# A nanobody interface on a Rhizobium starvation-inducible DNA-binding protein

The target is a starvation-inducible DNA-binding protein from an unclassified Rhizobium, possibly a single domain of it. Its binding site comprises several helical stretches and a short loop. The binder is a 114-residue nanobody, numbered sequentially along its chain rather than by an antibody scheme.

Target sequence: MEEVWPEPKRITSGKKSTRLKVVETRNVAAALTGLIADFFALYLKTKNFRWHVSGSHFREYHLLLDEQSAQILAAVEPMAARVRKLGATTLRSVGHVARLQRLLDNDQHYLEPRQMIAELLDDNRQIVDLLREAYELCNDNGDFVSLNLISDFTDDAEGRAWVLLSITQDENDE

Starting nanobody: QVQLQESGGGLVQAGGSLRLSCAASGSLDEDYRMGWYRQAPGKQREFVAISVEDYTSIAGSVKGRFTISRDNAKNTVYLQMNSLEPEDTAVYYCNVRQFLEKYWGQGTQVTVSA

The predicted pose of the binder on its target:
Amino acid sequence: MEEVWPEPKRITSGKKSTRLKVVETRNVAAALTGLIADFFALYLKTKNFRWHVSGSHFREYHLLLDEQSAQILAAVEPMAARVRKLGATTLRSVGHVARLQRLLDNDQHYLEPRQMIAELLDDNRQIVDLLREAYELCNDNGDFVSLNLISDFTDDAEGRAWVLLSITQDENDE
Amino acid sequence: QVQLQESGGGLVQAGGSLRLSCAASGSLDEDYRMGWYRQAPGKQREFVAISVEDYTSIAGSVKGRFTISRDNAKNTVYLQMNSLEPEDTAVYYCNVRQFLEKYWGQGTQVTVSA
Repeated sequence: MEEVWPEPKRITSGKKSTRLKVVETRNVAAALTGLIADFFALYLKTKNFRWHVSGSHFREYHLLLDEQSAQILAAVEPMAARVRKLGATTLRSVGHVARLQRLLDNDQHYLEPRQMIAELLDDNRQIVDLLREAYELCNDNGDFVSLNLISDFTDDAEGRAWVLLSITQDENDE
Repeated sequence: QVQLQESGGGLVQAGGSLRLSCAASGSLDEDYRMGWYRQAPGKQREFVAISVEDYTSIAGSVKGRFTISRDNAKNTVYLQMNSLEPEDTAVYYCNVRQFLEKYWGQGTQVTVSA
């Protein structure tokens, strides 16, 4: 079914309420939808690396990447539900994810486990930056409910990055 | 098949400005995305900016200094880079994504001297 983006009715009144206006709702919803796309991309990459990691740290990395991928995936539903509560639609397909994701895929046949960890560290740092961009937008638009979600996910991503960073520092090229 | 032509890089002193452009040609879908990524020596390629439909996003590290704009009639995206710092030194890559396809430009060097 083809859907055309309907123009929402503008609600105008003499007194402003604490409710978000239609335009402000669209801006926040778009930002959340972009984050969902990145979270799906990072989820899949984290699973890819989990499925393909090998070597002397196998069990450690296998468990870690399972835990991190689960945390990443758990953020998707609250963000998607928030987009719907704001009155907007969100991601519909793999192709939609691909157009909106800002993180890069990695389809290489082989990666060293330490390369996997280093890439995920960089990706989680980028996710923190993208979450902070969305935080500023929500704040500027007065959407404190979305701010609360973003704050929690930012802390989670910083935690993921911290663990990954600690691993790379133990493997310094000495 | 999509071809990308980047231009506008070069050497600039800290505090200066550059404007990158990337023209896309070939078989473009109506909803294709254009964006900019960069790769500094010894680092992985990182997100700088995207433009898709009515949505734009700028990396936090360059917000307020860089601006992305797009001319759909020319299938061209621009990255206006102001207040450049030595940390912005990198190869900047144009990127197009459409229906499960991804295309990269050859990259343009931006060097910011102290």

All structures and binding effects described here are computed, not measured. Each mutant is built on the best design so far, the incumbent, and compared with it.

At the outset, the binder's framework residues Tyr37, Arg45, Phe47 and Trp104 lie against the target loop bearing Arg102 and Leu104. From CDR1, Asp31 and Arg33 meet the target's Arg99 and Gln101, respectively. CDR2 reaches the target's Ala30, Leu100, Arg102 and Glu133, while CDR3 meets its Ala98, Gln101 and Asp105.

## Polar contacts of the CDRs

The S57Y+R97Y mutant is predicted to bind more weakly than the starting design. The binder's Ser57 hydrogen-bonds to the target's Arg102 and Glu133; tyrosine trades both bonds for one to the backbone of target Ala30. The binder's Arg97 hydrogen-bonds to the target's Ala98 backbone and forms a salt bridge with its Asp105, whereas tyrosine merely rests against target Gln101. Polar contacts from binder Tyr55 and Lys63 also disappear, and either substitution could be responsible for the decline.

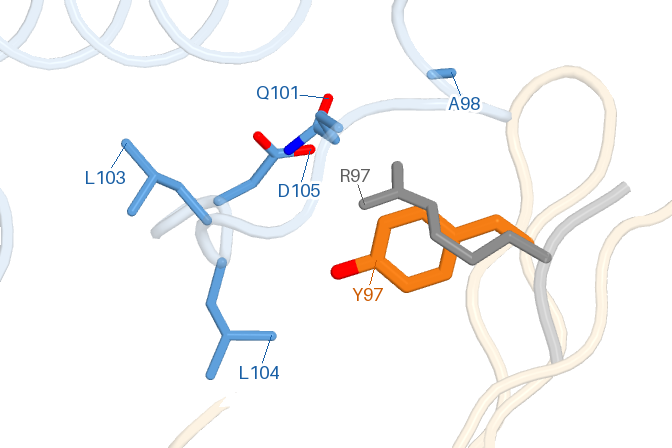
R97Y near the target's Ala98, Gln101 and Asp105, with the old side chain gray, the new one orange and target residues blue. Dashes in these pictures mark polar contacts in a single prediction; the text follows the consensus of the predictions, so the two can differ.

I58V leaves predicted affinity essentially unchanged. The binder's Ile58 hydrogen-bonds to target Glu133 through its backbone, while valine only grazes that residue. This bond alone seems to matter little, and the incumbent stays.

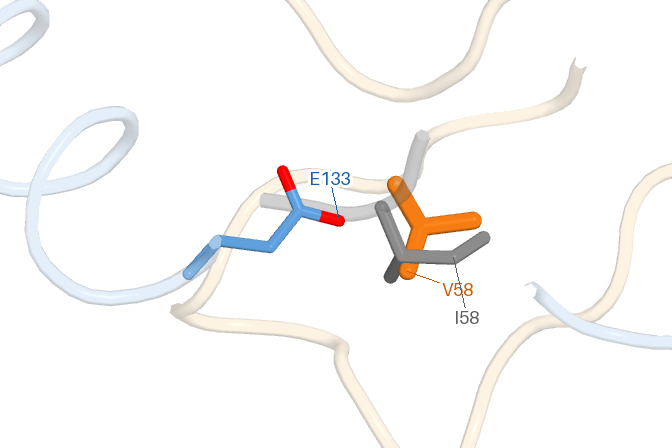
I58V beside the target's Glu133.

D31S+R97F comes out behind in the prediction. Serine is too short and lacks the charge to keep the salt bridge between binder Asp31 and target Arg99. Phenylalanine at binder position 97 lies against the target's Ala98 and Arg99 but has no side-chain hydrogen-bond donor. Both substitutions remove polar contacts, and their effects cannot be separated.

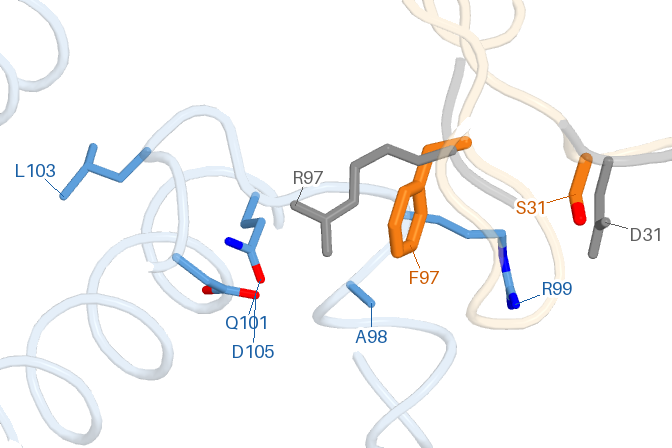
D31S+R97F near the target's Ala98, Arg99 and Asp105.

## The target's Val94 helix and adjoining loop

I50K+L100Y ranks about level with the incumbent and is not retained. The binder's Ile50 sits against target Arg102; lysine keeps that contact, adds one with target Leu100 and hydrogen-bonds to the backbone of target Arg99 and Gln101. In CDR3, tyrosine settles onto the target's Val94 and Gly95, which leucine only brushes. The binder's Asp31, Arg33 and Tyr55 each lose a polar contact, however, which may cancel the gains.

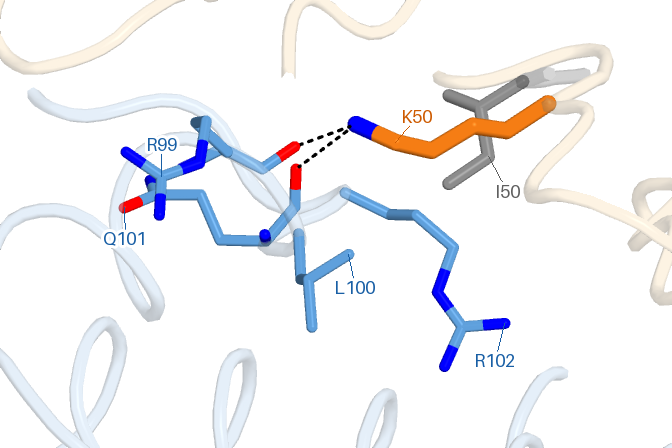
I50K among the target's Arg99, Leu100, Gln101 and Arg102.

With L100R, predicted affinity is lower. The arginine finds no stable partner, and binder Arg97 loses its packing against target Ala98 and its salt bridge to Asp105. The nonpolar patch at the target's Val94 and Gly95 offers a positive charge nothing to pair with.

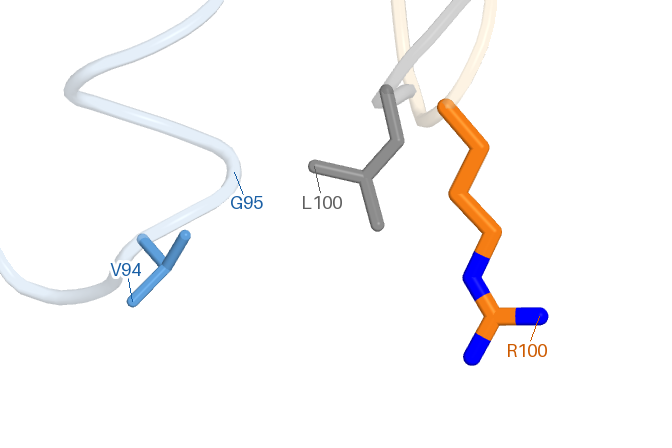
L100R near the target's Val94 and Gly95.

D31N+R33K+S57T ranks far lower, and no reliable bound arrangement emerges from the prediction. Although conservative, these substitutions alter the binder's links to the target's Arg99, Gln101, Arg102 and Glu133 all at once. Without a dependable structure, the loss cannot be traced to any one of them.

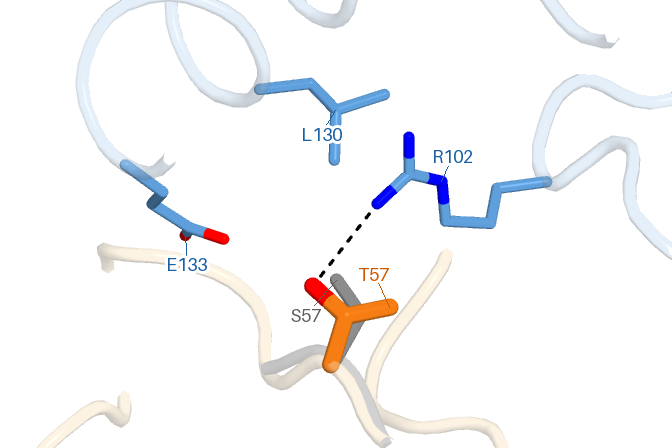
S57T with the target's Arg102, Leu130 and Glu133.

L100W makes no appreciable difference to predicted binding. Leucine's faint contact with the target's Val94 and Gly95 gives way to a tryptophan with no persistent contact, so the extra bulk appears to go unused. The starting design remains the incumbent.

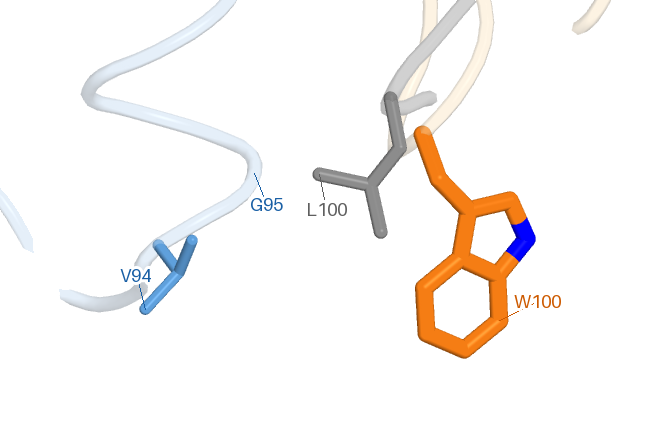
L100W near the target's Val94 and Gly95.

F99G is predicted to bind much more tightly and becomes the incumbent. The binder's Phe99, in CDR3, has no lasting contact with the target, and glycine only skims the target's Gly95, Ala98 and Arg99. Binder Tyr55 gains a contact with target Ala31, but that hardly explains so large an effect. Removing the ring may let CDR3 sit more comfortably against the helix, or glycine may permit a backbone shape that other residues disfavor.

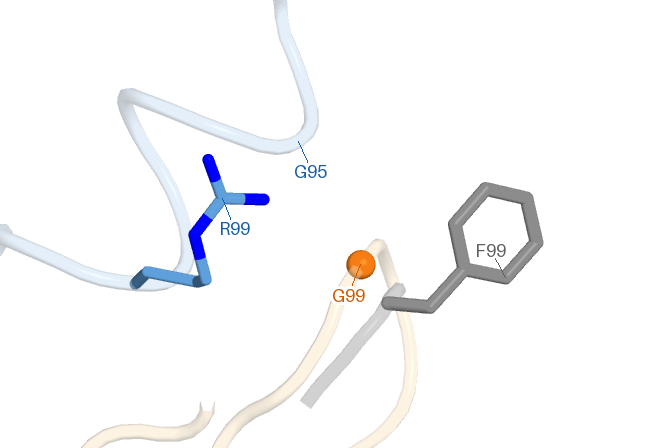
F99G beside the target's Gly95 and Arg99.

On this new background, R97L falls far behind in the prediction. Leucine packs against the target's Ala98 and Arg99 but forms neither the hydrogen bond to Ala98 nor the salt bridge to Asp105. Binder Arg33 also loses a hydrogen bond to the target's Arg99 backbone. This single substitution suggests that nonpolar packing cannot replace a charged hydrogen-bond donor at position 97.

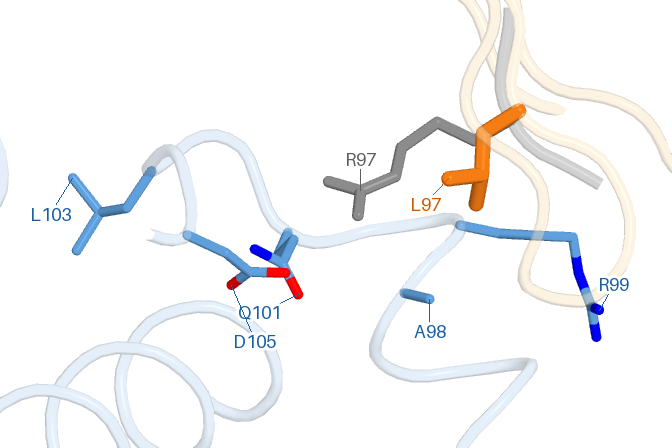
R97L near the target's Ala98, Arg99 and Asp105.

L100F ranks lower. In the incumbent, binder Leu100 now rests on target Val94, and phenylalanine extends that contact to Gly95. Yet binder Arg97 loses its Ala98 packing and Asp105 salt bridge, and binder Arg33 its bond to the target's Arg99 backbone. The local gain seems to come at the expense of neighboring contacts.

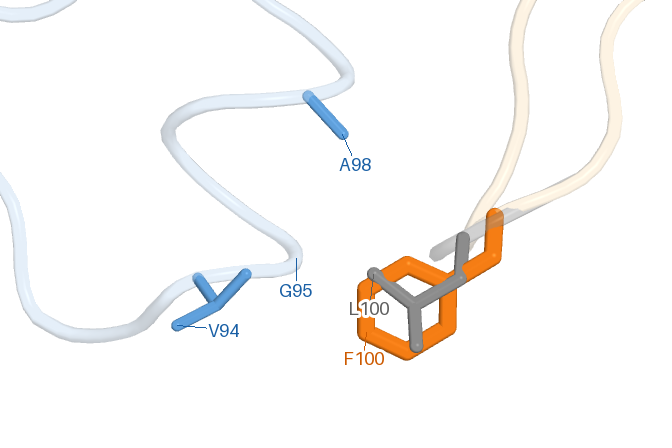
L100F with the target's Val94, Gly95 and Ala98.

Predicted affinity also drops with G99E. Like glycine, glutamate makes only marginal contact with the target's Gly95, Ala98 and Arg99, and it forms no salt bridge with that arginine. The contacts do not explain the drop, though it fits a preference for minimal bulk or a flexible backbone here.

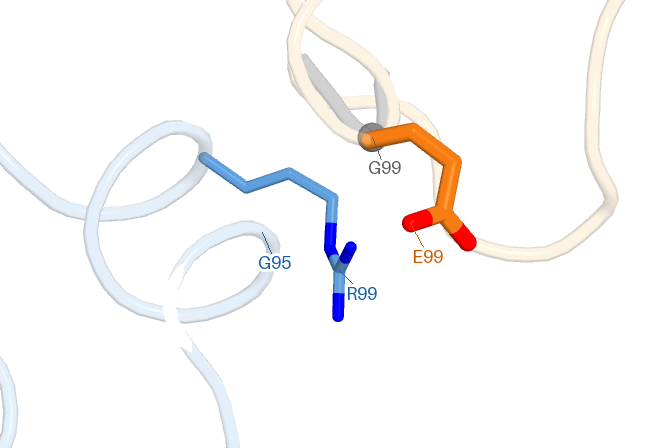
G99E beside the target's Gly95 and Arg99.

## CDR2 and the surface around the target's Arg102

The I50F mutant is predicted to bind more weakly. Phenylalanine lies against target Arg102 as isoleucine does, and the framework gains contacts with the target's Asp122 and Gln126. However, binder Arg33 and Val52 lose their packing on target Arg99 and Leu100, respectively, and binder Tyr55 its hydrogen bond to Arg102. The rigid ring may be too bulky for its neighbors to stay in place.

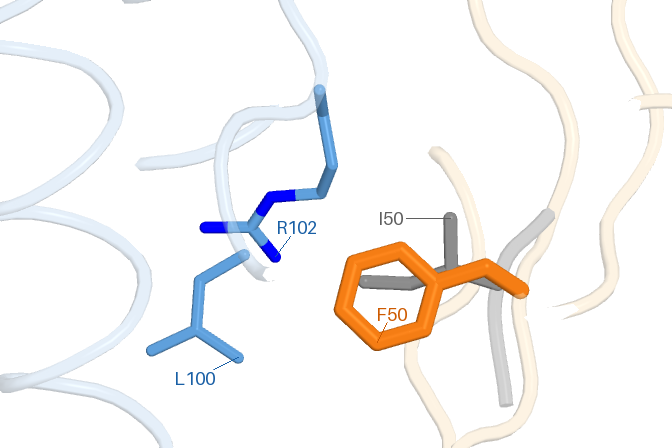
I50F against the target's Leu100 and Arg102.

D31R+V52L+I58S comes out behind the incumbent in the prediction. Arginine at binder position 31 replaces the salt bridge to target Arg99 with two positive charges close together, a plausible penalty. Leucine preserves valine's contact with target Leu100, while serine loses the backbone bond to target Glu133. Binder Ser57 also stops packing against Arg102, so repulsion need not be the only cause.

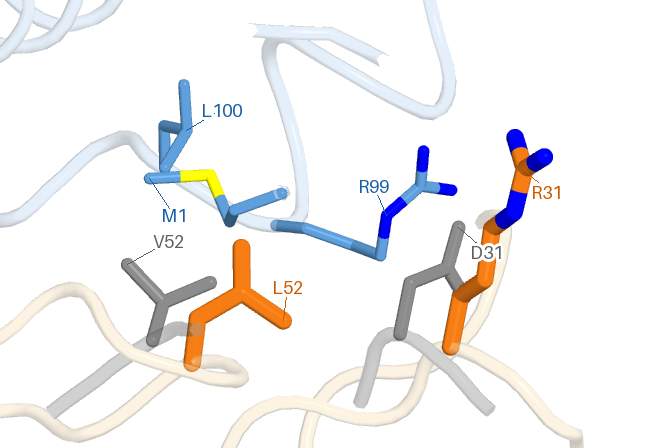
D31R+V52L near the target's Arg99 and Leu100.

For I50V+S57Q, predicted affinity is much lower. Valine, one carbon shorter than isoleucine, scarcely reaches target Arg102. Glutamine keeps serine's hydrogen bond to that arginine but loses the packing against it and the bond to target Glu133. Binder Tyr55 and Ile58 lose their hydrogen bonds too, and a new salt bridge from binder Lys63 to Glu133 apparently cannot compensate for the loosened CDR2.

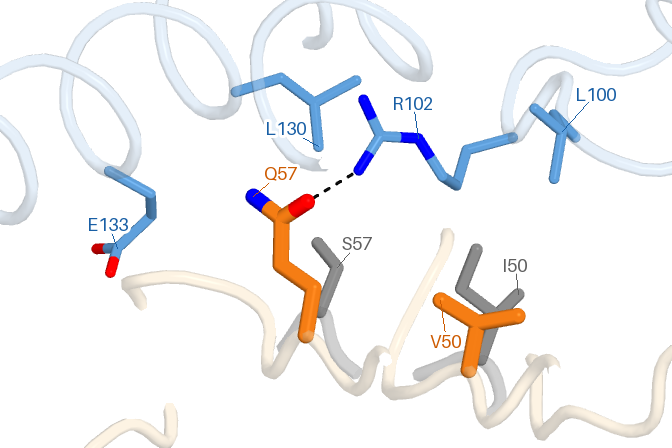
I50V+S57Q with the target's Leu100, Arg102 and Glu133.

I58A+L100G+K102I ranks below the incumbent. Alanine preserves the backbone bond to target Glu133, but glycine gives up the contact with target Val94, and isoleucine cannot maintain the salt bridge from binder Lys102 to target Asp105. Binder Arg97 loses its own bridge to Asp105, and binder Ser57 its packing on Arg102. The losses are too dispersed to assign to one substitution.

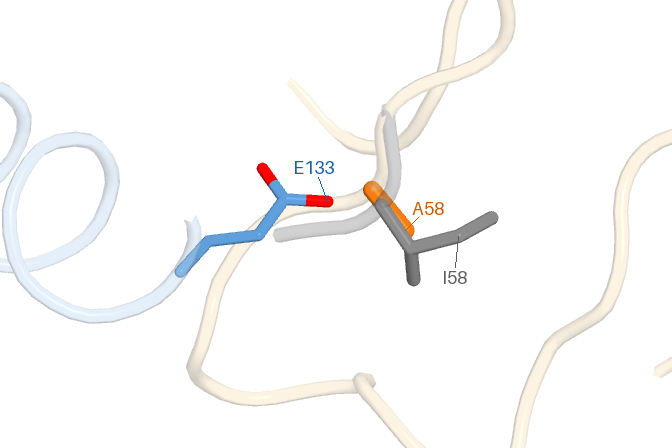
I58A beside the target's Glu133.

## Contacts along the target's Ala30 and Arg99 helices

R33M+Y55L is predicted to bind more tightly, and both substitutions are carried forward. Methionine keeps binder Arg33's packing against target Arg99 while giving up its hydrogen bonds to the target backbone. Leucine only grazes the target's Ala30, Ala31 and Arg102, where tyrosine packed on the alanines and hydrogen-bonded to the arginine.

The nanobody shifts on the target, gaining hydrogen bonds from its Glu53 to target His96 and from its Arg97 to the target's Gln101 backbone. The salt bridges from binder Asp31 and Arg97 are lost, so neither appears essential. Removing a positive charge beside target Arg99 may help, as may the new seating, but neither substitution is tested alone.

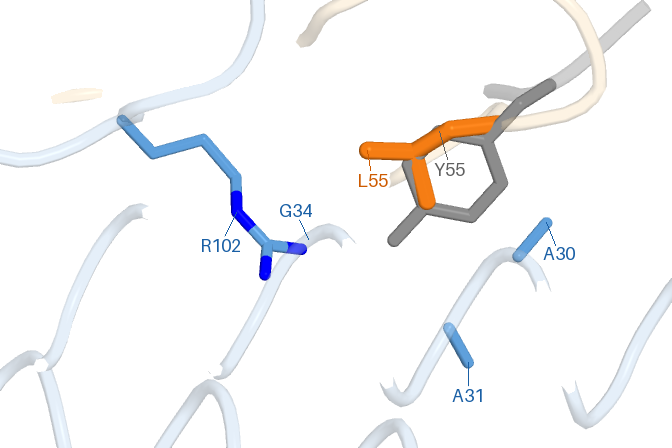
Y55L near the target's Ala30, Ala31, Gly34 and Arg102.

D31E+R97K+K102S comes out ahead in the prediction and becomes the incumbent. Lysine at binder position 97 retains the hydrogen bond to the target's Ala98 backbone, loses the one to Gln101 and now lies along target Arg99. Glutamate at position 31 only brushes Arg99, where aspartate made a backbone hydrogen bond, and serine at 102 abandons the salt bridge to target Asp105. Binder Leu55 settles against target Ala30. These contacts do not clearly explain the gain, but they suggest that the Ala98 bond matters more than pairing with Asp105.

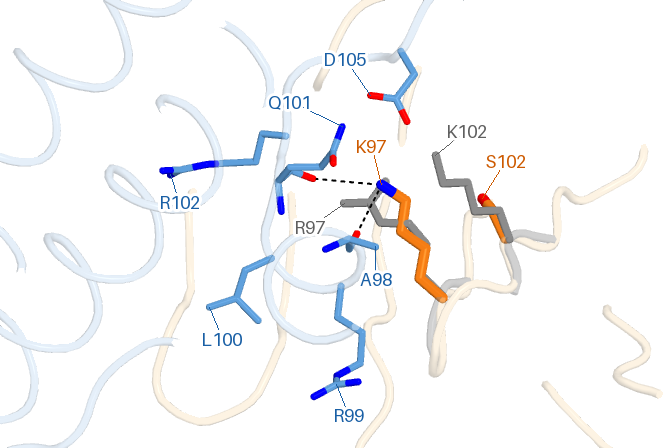
R97K+K102S near the target's Ala98, Arg99, Gln101 and Asp105.

I50V+D54N ranks far lower. Valine still packs against target Arg102, asparagine loses aspartate's faint contact with target Ala30, and binder Glu53 no longer rests on target His96. These changes seem small for such a decline. Both mutants containing I50V fare much worse in the prediction, which casts suspicion on valine without isolating it.

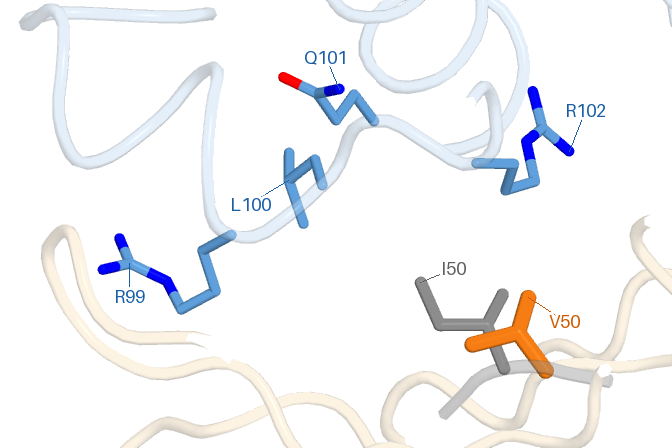
I50V with the target's Arg99, Leu100, Gln101 and Arg102.

## The assembled interface

The best design carries D31E+R33M+Y55L+R97K+F99G+K102S. It ranks far above the starting nanobody, and its interface is predicted with confidence.

Final nanobody: QVQLQESGGGLVQAGGSLRLSCAASGSLDEEYMMGWYRQAPGKQREFVAISVEDLTSIAGSVKGRFTISRDNAKNTVYLQMNSLEPEDTAVYYCNVKQGLESYWGQGTQVTVSA

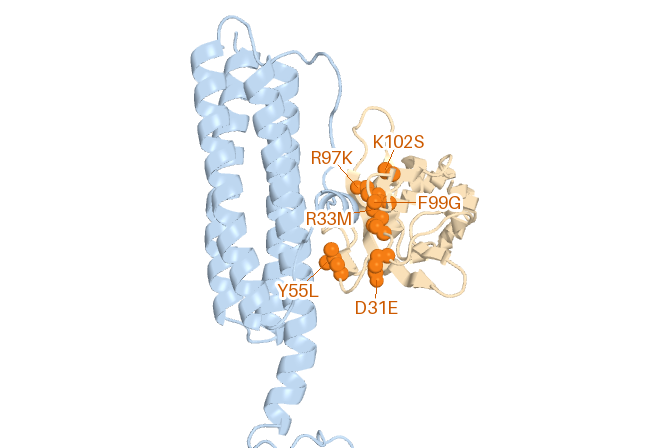
The whole final complex, with the target pale blue, the binder pale orange and side chains that differ from the start as orange spheres.

## What the target wants from a binder

The predictions favor a binder that encloses the target's Arg102 and covers its Leu104. The nanobody's Tyr37, Arg45, Phe47 and Trp104 supply much of that cover, and its Lys63 pairs with target Glu136, although none of these is varied. In CDR2, isoleucine is favored at position 50, as is a small serine at 57 that bonds to both Arg102 and Glu133 of the target. Phenylalanine at 50 is disfavored, while valine at 50 and larger residues at 57 occur only in lower-ranking combinations.

Along the target's Val94 helix, the predictions favor glycine at binder position 99 and a long, positively charged donor at 97, lysine or arginine, that reaches the target's Ala98 backbone. Leucine suffices at binder position 100, where no replacement ranks higher. Methionine at 33 and leucine at 55 are favored as a pair, lying against target Arg99 and Ala30, with binder Glu53 bonding to target His96.

The predictions argue against hydrophobic or aromatic residues at binder position 97, phenylalanine or glutamate at 99, arginine or phenylalanine at 100, and probably a positive charge at 31. Salt bridges to the target's Arg99 and Asp105 appear dispensable, and added contacts seem to bring little when neighboring ones are lost.